The surface this antibody covers on the BRICHOS domain of human leukocyte cell-derived chemotaxin 1 is a patchwork of strands, loops and a stretch of helix. Isoleucines, leucines and a proline offer places to pack, while charged side chains and exposed backbone offer polar partners. Every structure and outcome here comes from computation, with nothing measured at the bench.

The target's sequence is: GSGAEEAIAVNDFQNGITGIRFAGGEKCYIKAQVKARIPEVGAVTKQSISSKLEGKIMPVKYEENSLIWVAVDQPVKDNSFLSSKVLELCGDLPIFWL

The starting antibody Fv is: VH: QVQLQESGPGLVKPSETLSLTCTVSGFSIDDYLWHWVRQAPGKGLEWLGVIFSDGTTYYNTPFTSRLTISVDTSKNQFSLKLSSVTAADTAVYYCARDELFYIDHWGQGTLVTVSS VL: EIVLTQSPDFQSVTPKEKVTITCRASQSVRKYLHWYQQKPDQSPKLLIKHASESLSGIPSRFSGSGSGTDFTLTINSLEAEDAATYYCQQEYDFKGTFGQGTKLEIK

Modelled complex:
């Protein structure tokens, strides 16, 4: 096959983080969202986008080996900065920054 | 108040297509995952499949050739079609809401009998 | 494909006793295992999520434990209303696999 695998992404726009979990996977991945620095307009745009996409469960396909290649090799030790929905997505899986 | 209501014909002839709809009230269908689960008389729960609000589905392997689950966000509904039914498909069919990888609400169930 | 096997299939129990039901997964599901109760002629009801997380409105006598492949539902001091069929369920692979069920009846 293509090597692409089934995953779920969940956005936390408040903190600018996307969580990614693969079906049957042993790791949860988090990444900083692509940022557009728009001081005042960005704040309004971020709130509008956040109200529509916050916590939305989005099926995606990734090649997990590509993520492993770029991920930080040490898991996150303090996950208190993550939203409840990202934490629930990750469950008890170790969490790795991309 | 979250309510899930299954609807559709209670009697289906062998070889025909079983078709059910789950109507969701009290919240938006876009924010959750949606399952169909069935239970033959006197038997255990059998998972059929799940659909996301964007139409992505995962099916239980034995049903992949006969099962279609679909969502209509404008009607706040999702549906099940099971083709080529036999008496073995007689069951109570439940729709269910999934918060994030656990089912937290179930419909009341509707009995579908497959009989000639 | 993940298979869940419950034990026992059936148990006749006396009120006030402690009851233990087990669920074994064919491969690790980590903590993505949930327990449901189904009384006769009723829809299933979620009792425990993520192996051991309690839920509002569920009596404290119900508890869950385990991770990986071996999971236990415990009912401390069984009550007559607990006569039901209990199912474990996993969603680790995004499919909603159920165990075969464990039926509890009151002696």

Binder residues carry HC for the heavy chain or LC for the light chain, and residues without a prefix belong to the target. Numbering runs sequentially along each chain as shown. Each step makes substitutions in the parent, the best design so far, and is judged against it.

Does LC D93N improve on the starting design? No, predicted binding is on a par. This CDR-L3 aspartate only grazes the target's R21, A23 and G24, and asparagine sits just as lightly against A23 and G24. With so little contact, the charge probably has little work to do. The starting design remains the parent.

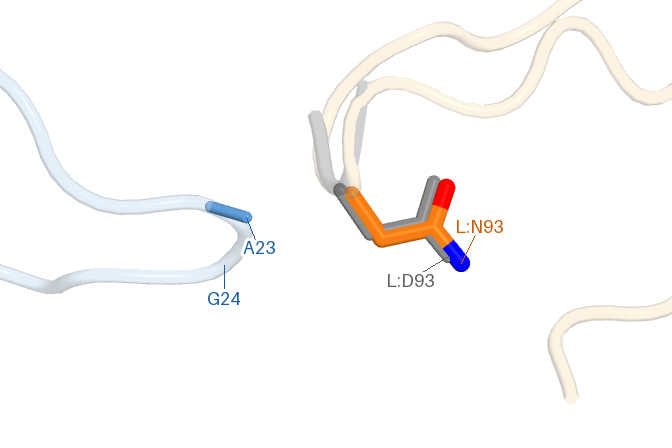
LC D93N beside target A23 and G24, with the old side chain in gray, the new one in orange and target residues in blue. Dashes in these pictures mark polar contacts in a single prediction; the description keeps to bonds found in a majority of the models.

What does LC F94R do to the bound state? It is predicted to destabilise it severely. The CDR-L3 phenylalanine lies across A7, I8, R21, F22 and A23, a largely nonpolar patch. The arginine variant cannot be placed reliably on the target, so there are no new contacts to read. A likely explanation is that it gives up broad aromatic packing while bringing a positive charge near R21. The phenylalanine stays.

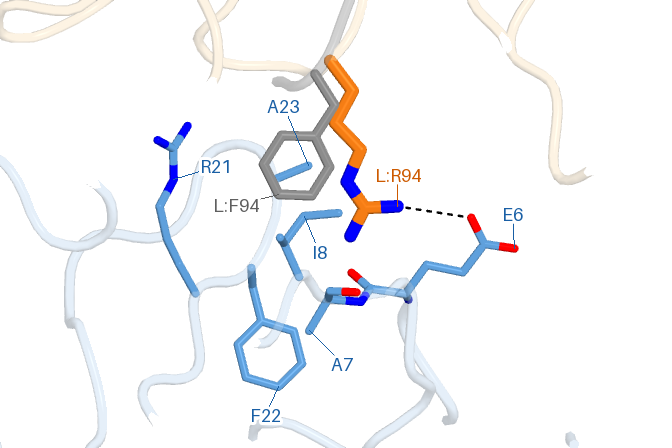
LC F94R with target E6, A7, I8, R21, F22 and A23.

Does a variant with both HC Y58R and LC D93T bind more or less avidly than the parent? About equally, the prediction says. In CDR-H2, the tyrosine's hydrogen bond to E6 becomes a salt bridge, and packing against E6 continues. LC T93, like the aspartate before it, only brushes the target. One polar link appears to stand in for another, and neither substitution is kept.

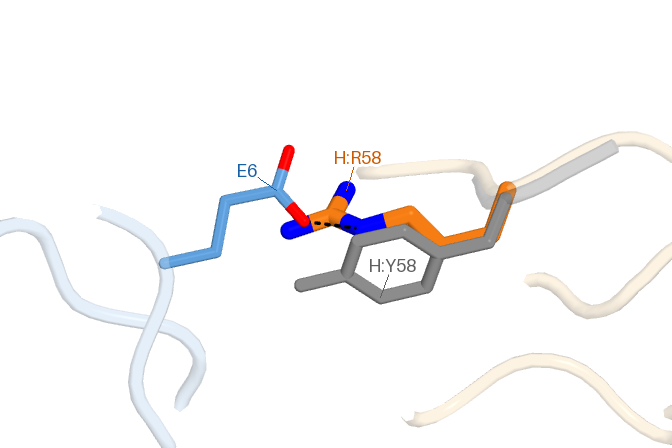
HC Y58R next to target E6.

Would binding suffer with LC K31T? No, it is predicted to improve. Both lysine and threonine at this CDR-L1 position rest against the target's D92, so the contacts do not explain the gain. The lysine makes no salt bridge despite its acidic neighbour, and perhaps a short side chain supplies the same packing with less flexibility to lose. LC K31T goes into the parent.

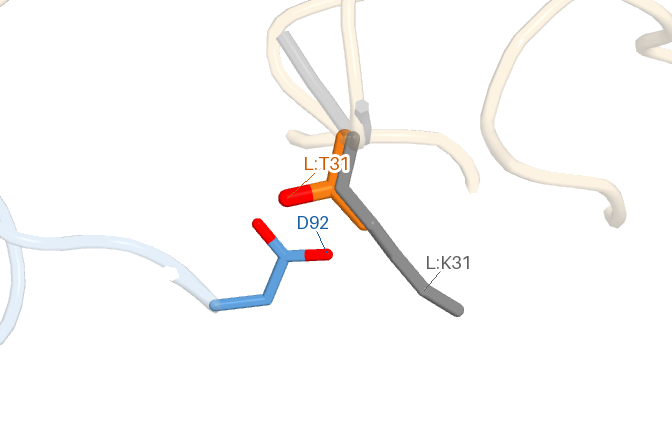
LC K31T next to target D92.

What should we expect from HC S53A? Essentially no change in predicted binding. The CDR-H2 serine only just reaches K56, and alanine has no lasting contact with the target. Across the interface, LC Y32 loses its hydrogen bond to R21. The serine's hydroxyl seems to contribute little, and the parent is unchanged.

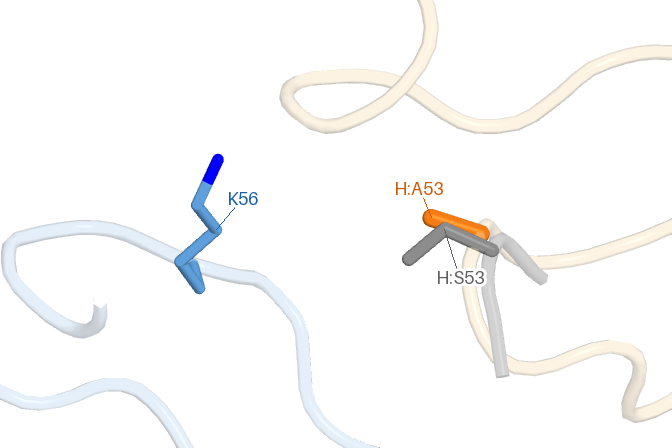
HC S53A near target K56.

Is binding diminished by HC L100D? Yes, predicted binding falls sharply. This CDR-H3 leucine nestles between I57 and the helix residues K85, E88 and L89. With aspartate, no trustworthy arrangement of the complex emerges. Burying a carboxylate among greasy side chains is costly, and the nearby E88 would probably repel it too. The leucine stays.

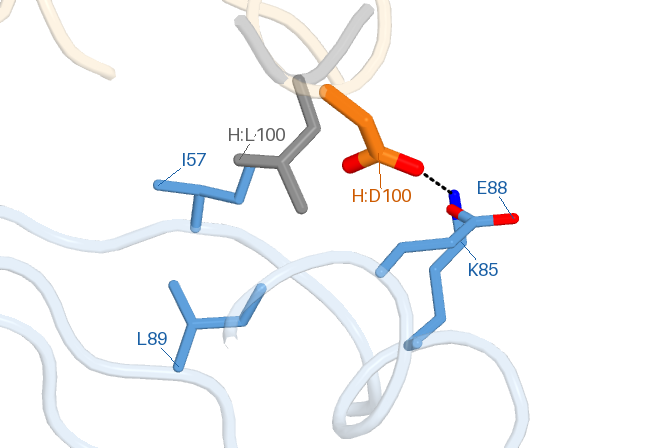
HC L100D among target I57, K85, E88 and L89.

Does pairing HC Y58N with LC Y32D improve on the parent? No, computed binding is about level. HC N58 keeps a hydrogen bond to E6 but loses the packing. In CDR-L1, LC Y32 packs against R21 and hydrogen bonds to it and to the backbone of L89 and C90, and aspartate trades all this for a salt bridge to R21. Elsewhere, HC E99 gains a salt bridge to K85 while LC K49 loses one to E88. The gains and losses may cancel, and the pair is set aside.

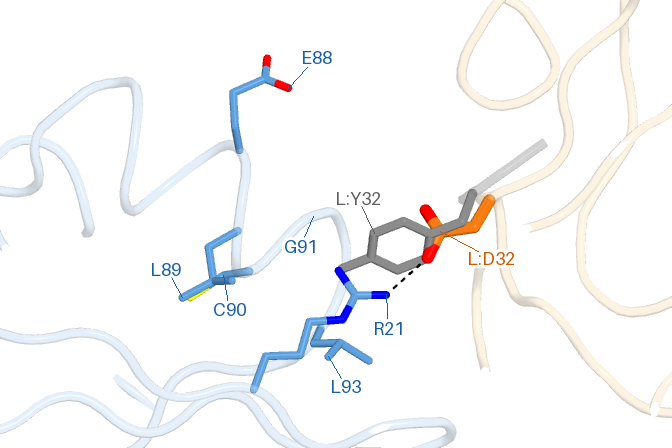
LC Y32D with target R21, E88, L89, C90, G91 and L93.

How do HC S53D and LC Y32F together affect the bound state? They are predicted to stabilise it greatly. HC D53 turns a glancing contact with K56 into a salt bridge. LC F32 gives up the tyrosine's hydrogen bonds but keeps a ring against R21 and now packs against G91 as well.

Both changes make chemical sense: an acid meets a lysine, and the ring sheds a hydroxyl whose bonds may not have repaid the cost of leaving water. Since they arrive together, neither can take the credit alone. Both join the parent.

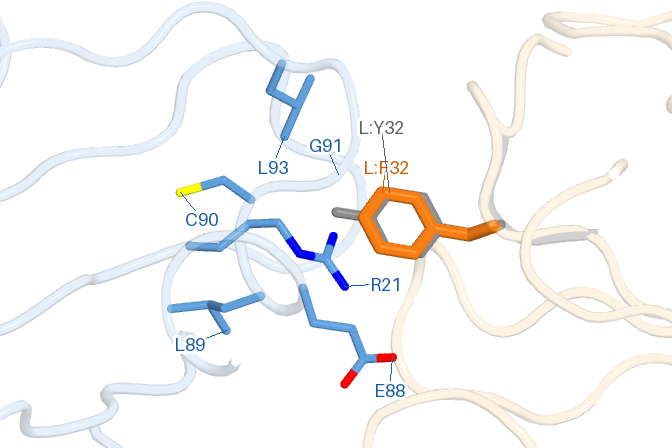
LC Y32F with target R21, E88, L89, C90, G91 and L93.

Is the target held more or less avidly with HC Y58R plus LC K95R? Less avidly, by the prediction. HC R58 again swaps a hydrogen bond to E6 for a salt bridge, while neither lysine nor arginine at LC 95, in CDR-L3, keeps a steady hold on the target. HC D31 gains a salt bridge to K56, and LC R30 loses its hydrogen bond to the backbone of D92. These shifts offer no clear cause for the decline, and the pair is dropped.

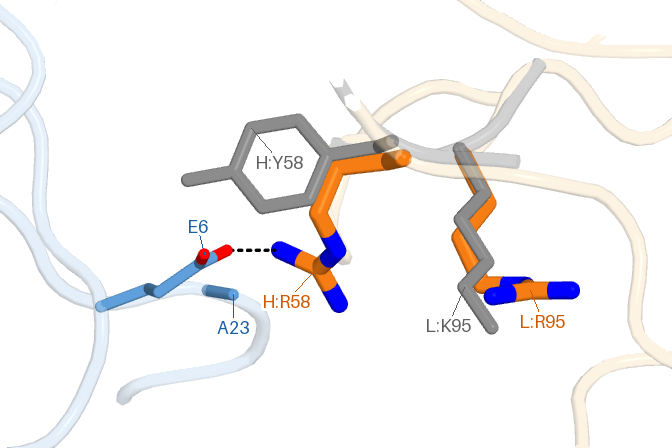
HC Y58R and LC K95R with target E6 and A23.

If we make HC T56F, does binding suffer? Yes, modelled binding weakens. The CDR-H2 threonine sits against P59, and phenylalanine keeps that contact while reaching over to E6. Meanwhile HC Y58 stops packing against E6, and LC Y92 against G25. The larger ring may be crowding its neighbour out of place, so its extra reach brings no net benefit. The threonine stays.

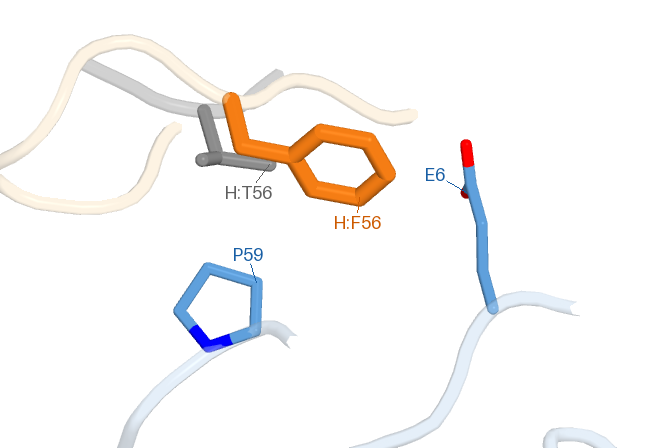
HC T56F beside target E6 and P59.

What would you anticipate from HC Y58R on its own? Essentially no change in computed binding. A salt bridge to E6 replaces the tyrosine's hydrogen bond and packing, apparently an even trade. Because the parent is the same as when this substitution is paired with LC K95R, that earlier decline points to LC K95R or to the combination. The parent keeps its tyrosine.

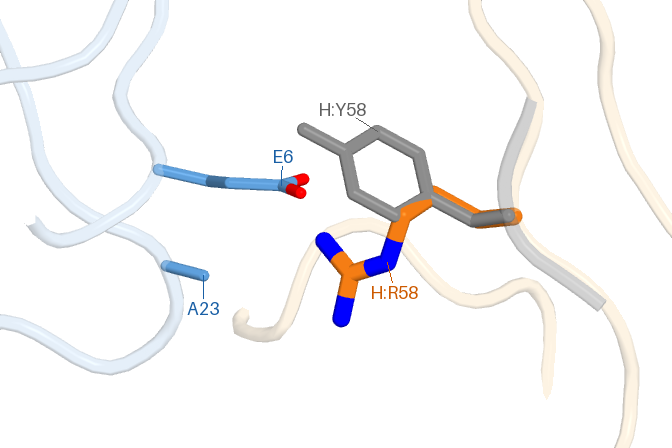
HC Y58R with target E6 and A23.

Does HC L33R diminish binding? Yes, it is predicted to. Leucine at this CDR-H1 position packs against I57, and so does arginine, but the surroundings loosen. HC F52 leaves I57, HC L100 leaves L89, and HC Y58 loses its hydrogen bond to E6. A long, charged side chain probably disturbs this nonpolar cluster by more than new light chain contacts with E26 and L89 can repay. The leucine is retained.

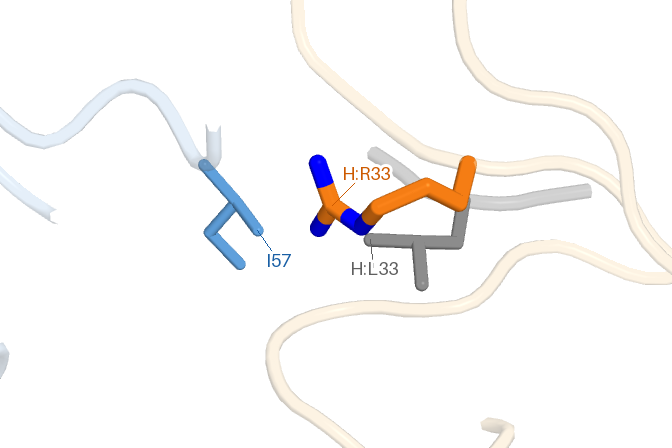
HC L33R next to target I57.

Compared with the parent, does LC Y92F bind any better? No, the two are predicted to be on a par. This CDR-L3 residue uses its own backbone to hydrogen bond to R21 and G24, and phenylalanine preserves those bonds. It loses the hydroxyl's bonds to the backbone of G24 and G25, but still packs against both and adds R21 and L93. The hydroxyl looks dispensable, though the parent stays as it is.

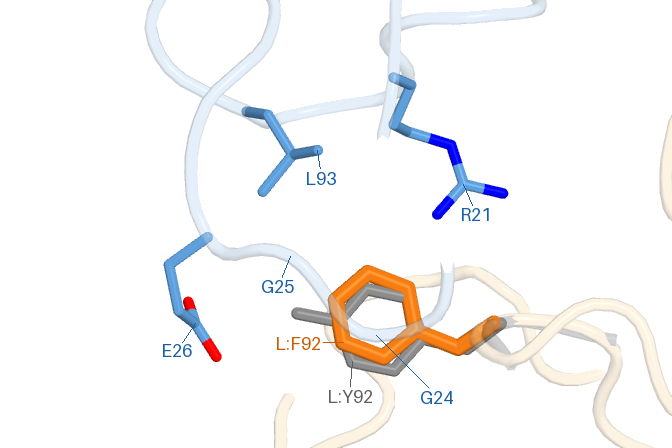
LC Y92F with target R21, G24, G25, E26 and L93.

How does the bound state respond to LC R30V? It is destabilised in the prediction. The CDR-L1 arginine forms a salt bridge with D92, hydrogen bonds to its backbone, and lies against D92 and L93. Valine keeps that packing but can make neither polar link, which is probably the main cost. LC T31 also slips off D92, and LC H50 off E88. The arginine stays.

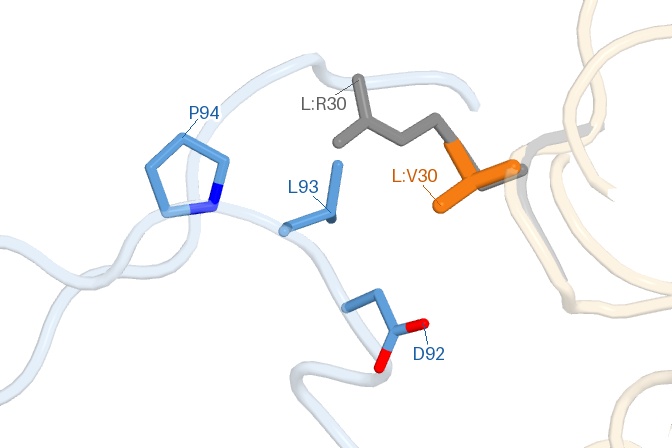
LC R30V beside target D92, L93 and P94.

Does the LC T31H variant bind more or less avidly than the parent? Less avidly, as modelled. Threonine touches D92, while histidine touches both G91 and D92, so lost contact is not the explanation. With lysine and histidine each faring worse than threonine, a reasonable inference is that this spot prefers a compact side chain. The threonine is kept.

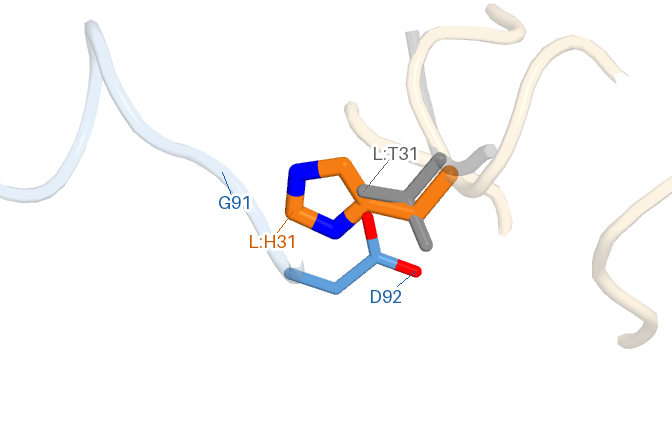
LC T31H beside target G91 and D92.

Would LC Y92M hurt binding? No, it is expected to hold steady. Methionine loses the tyrosine's side-chain hydrogen bonds and its packing against G25, but still meets G24 and keeps the backbone bonds to R21 and G24. Together with the phenylalanine result, this suggests that the backbone does much of the work here. The substitution is not carried forward.

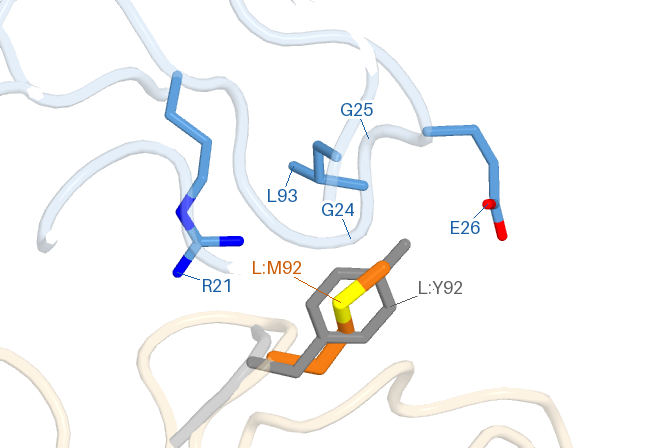
LC Y92M with target R21, G24, G25, E26 and L93.

What outcome would you expect from HC F101M? A slight improvement in predicted binding. The CDR-H3 phenylalanine contacts I8, R21 and L89, whereas methionine contacts only I8. Around it, LC F32 gains packing against C90 and L93 and LC H50 gains a hydrogen bond to E88, although HC F52 leaves I57 and LC F94 leaves R21. The slimmer, more flexible side chain may let the light chain settle against the helix and the loop beyond it. HC F101M is kept.

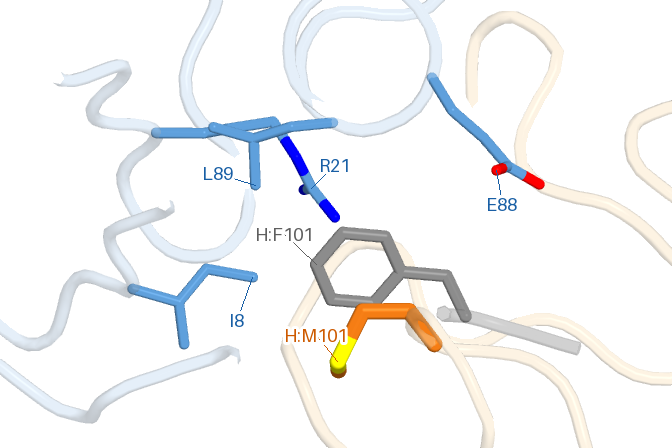
HC F101M among target I8, R21, E88 and L89.

That makes the best design the one carrying HC S53D, HC F101M, LC K31T and LC Y32F, and it is predicted to bind far better than the start. Its sequence is: VH: QVQLQESGPGLVKPSETLSLTCTVSGFSIDDYLWHWVRQAPGKGLEWLGVIFDDGTTYYNTPFTSRLTISVDTSKNQFSLKLSSVTAADTAVYYCARDELMYIDHWGQGTLVTVSS VL: EIVLTQSPDFQSVTPKEKVTITCRASQSVRTFLHWYQQKPDQSPKLLIKHASESLSGIPSRFSGSGSGTDFTLTINSLEAEDAATYYCQQEYDFKGTFGQGTKLEIK

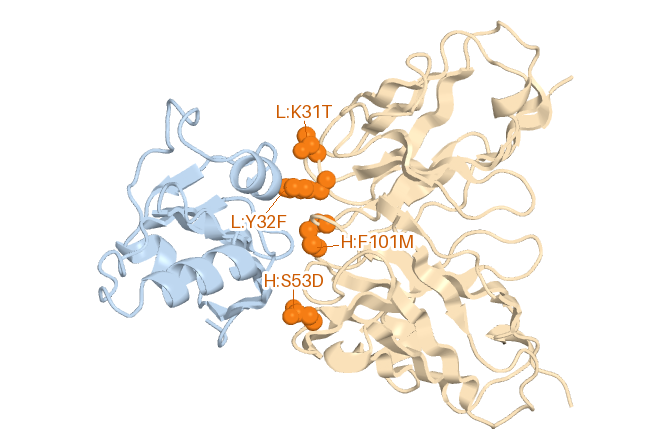
The whole final complex, with the target in pale blue, the binder in pale orange and the side chains that differ from the start as orange spheres.

So what does this target want from a binder? Above all, the predictions favor nonpolar side chains on its nonpolar patches: leucine at HC 100 between I57 and the helix, phenylalanine at LC 94 over A7, I8, F22 and A23, and leucine at HC 33 against I57. At HC 101, facing I8, methionine has a small edge over phenylalanine.

Around that core, they favor arginine at LC 30 to pair with D92, a compact threonine at LC 31, and the combination of aspartate at HC 53, facing K56, with phenylalanine at LC 32, lying against R21. There is more freedom at HC 58, where tyrosine or arginine can engage E6, at LC 92, where tyrosine, phenylalanine and methionine all keep the backbone hydrogen bonds, and at the lightly engaged LC 93.

The predictions argue most strongly against putting charge into the nonpolar contacts, as aspartate at HC 100 and arginine at LC 94 do, with a smaller penalty for arginine at HC 33. They also disfavor extra bulk at HC 56 or LC 31 and the loss of arginine at LC 30, and they cast doubt on LC K95R. An added contact or salt bridge does not by itself improve predicted binding here, so check what its neighbours give up in return.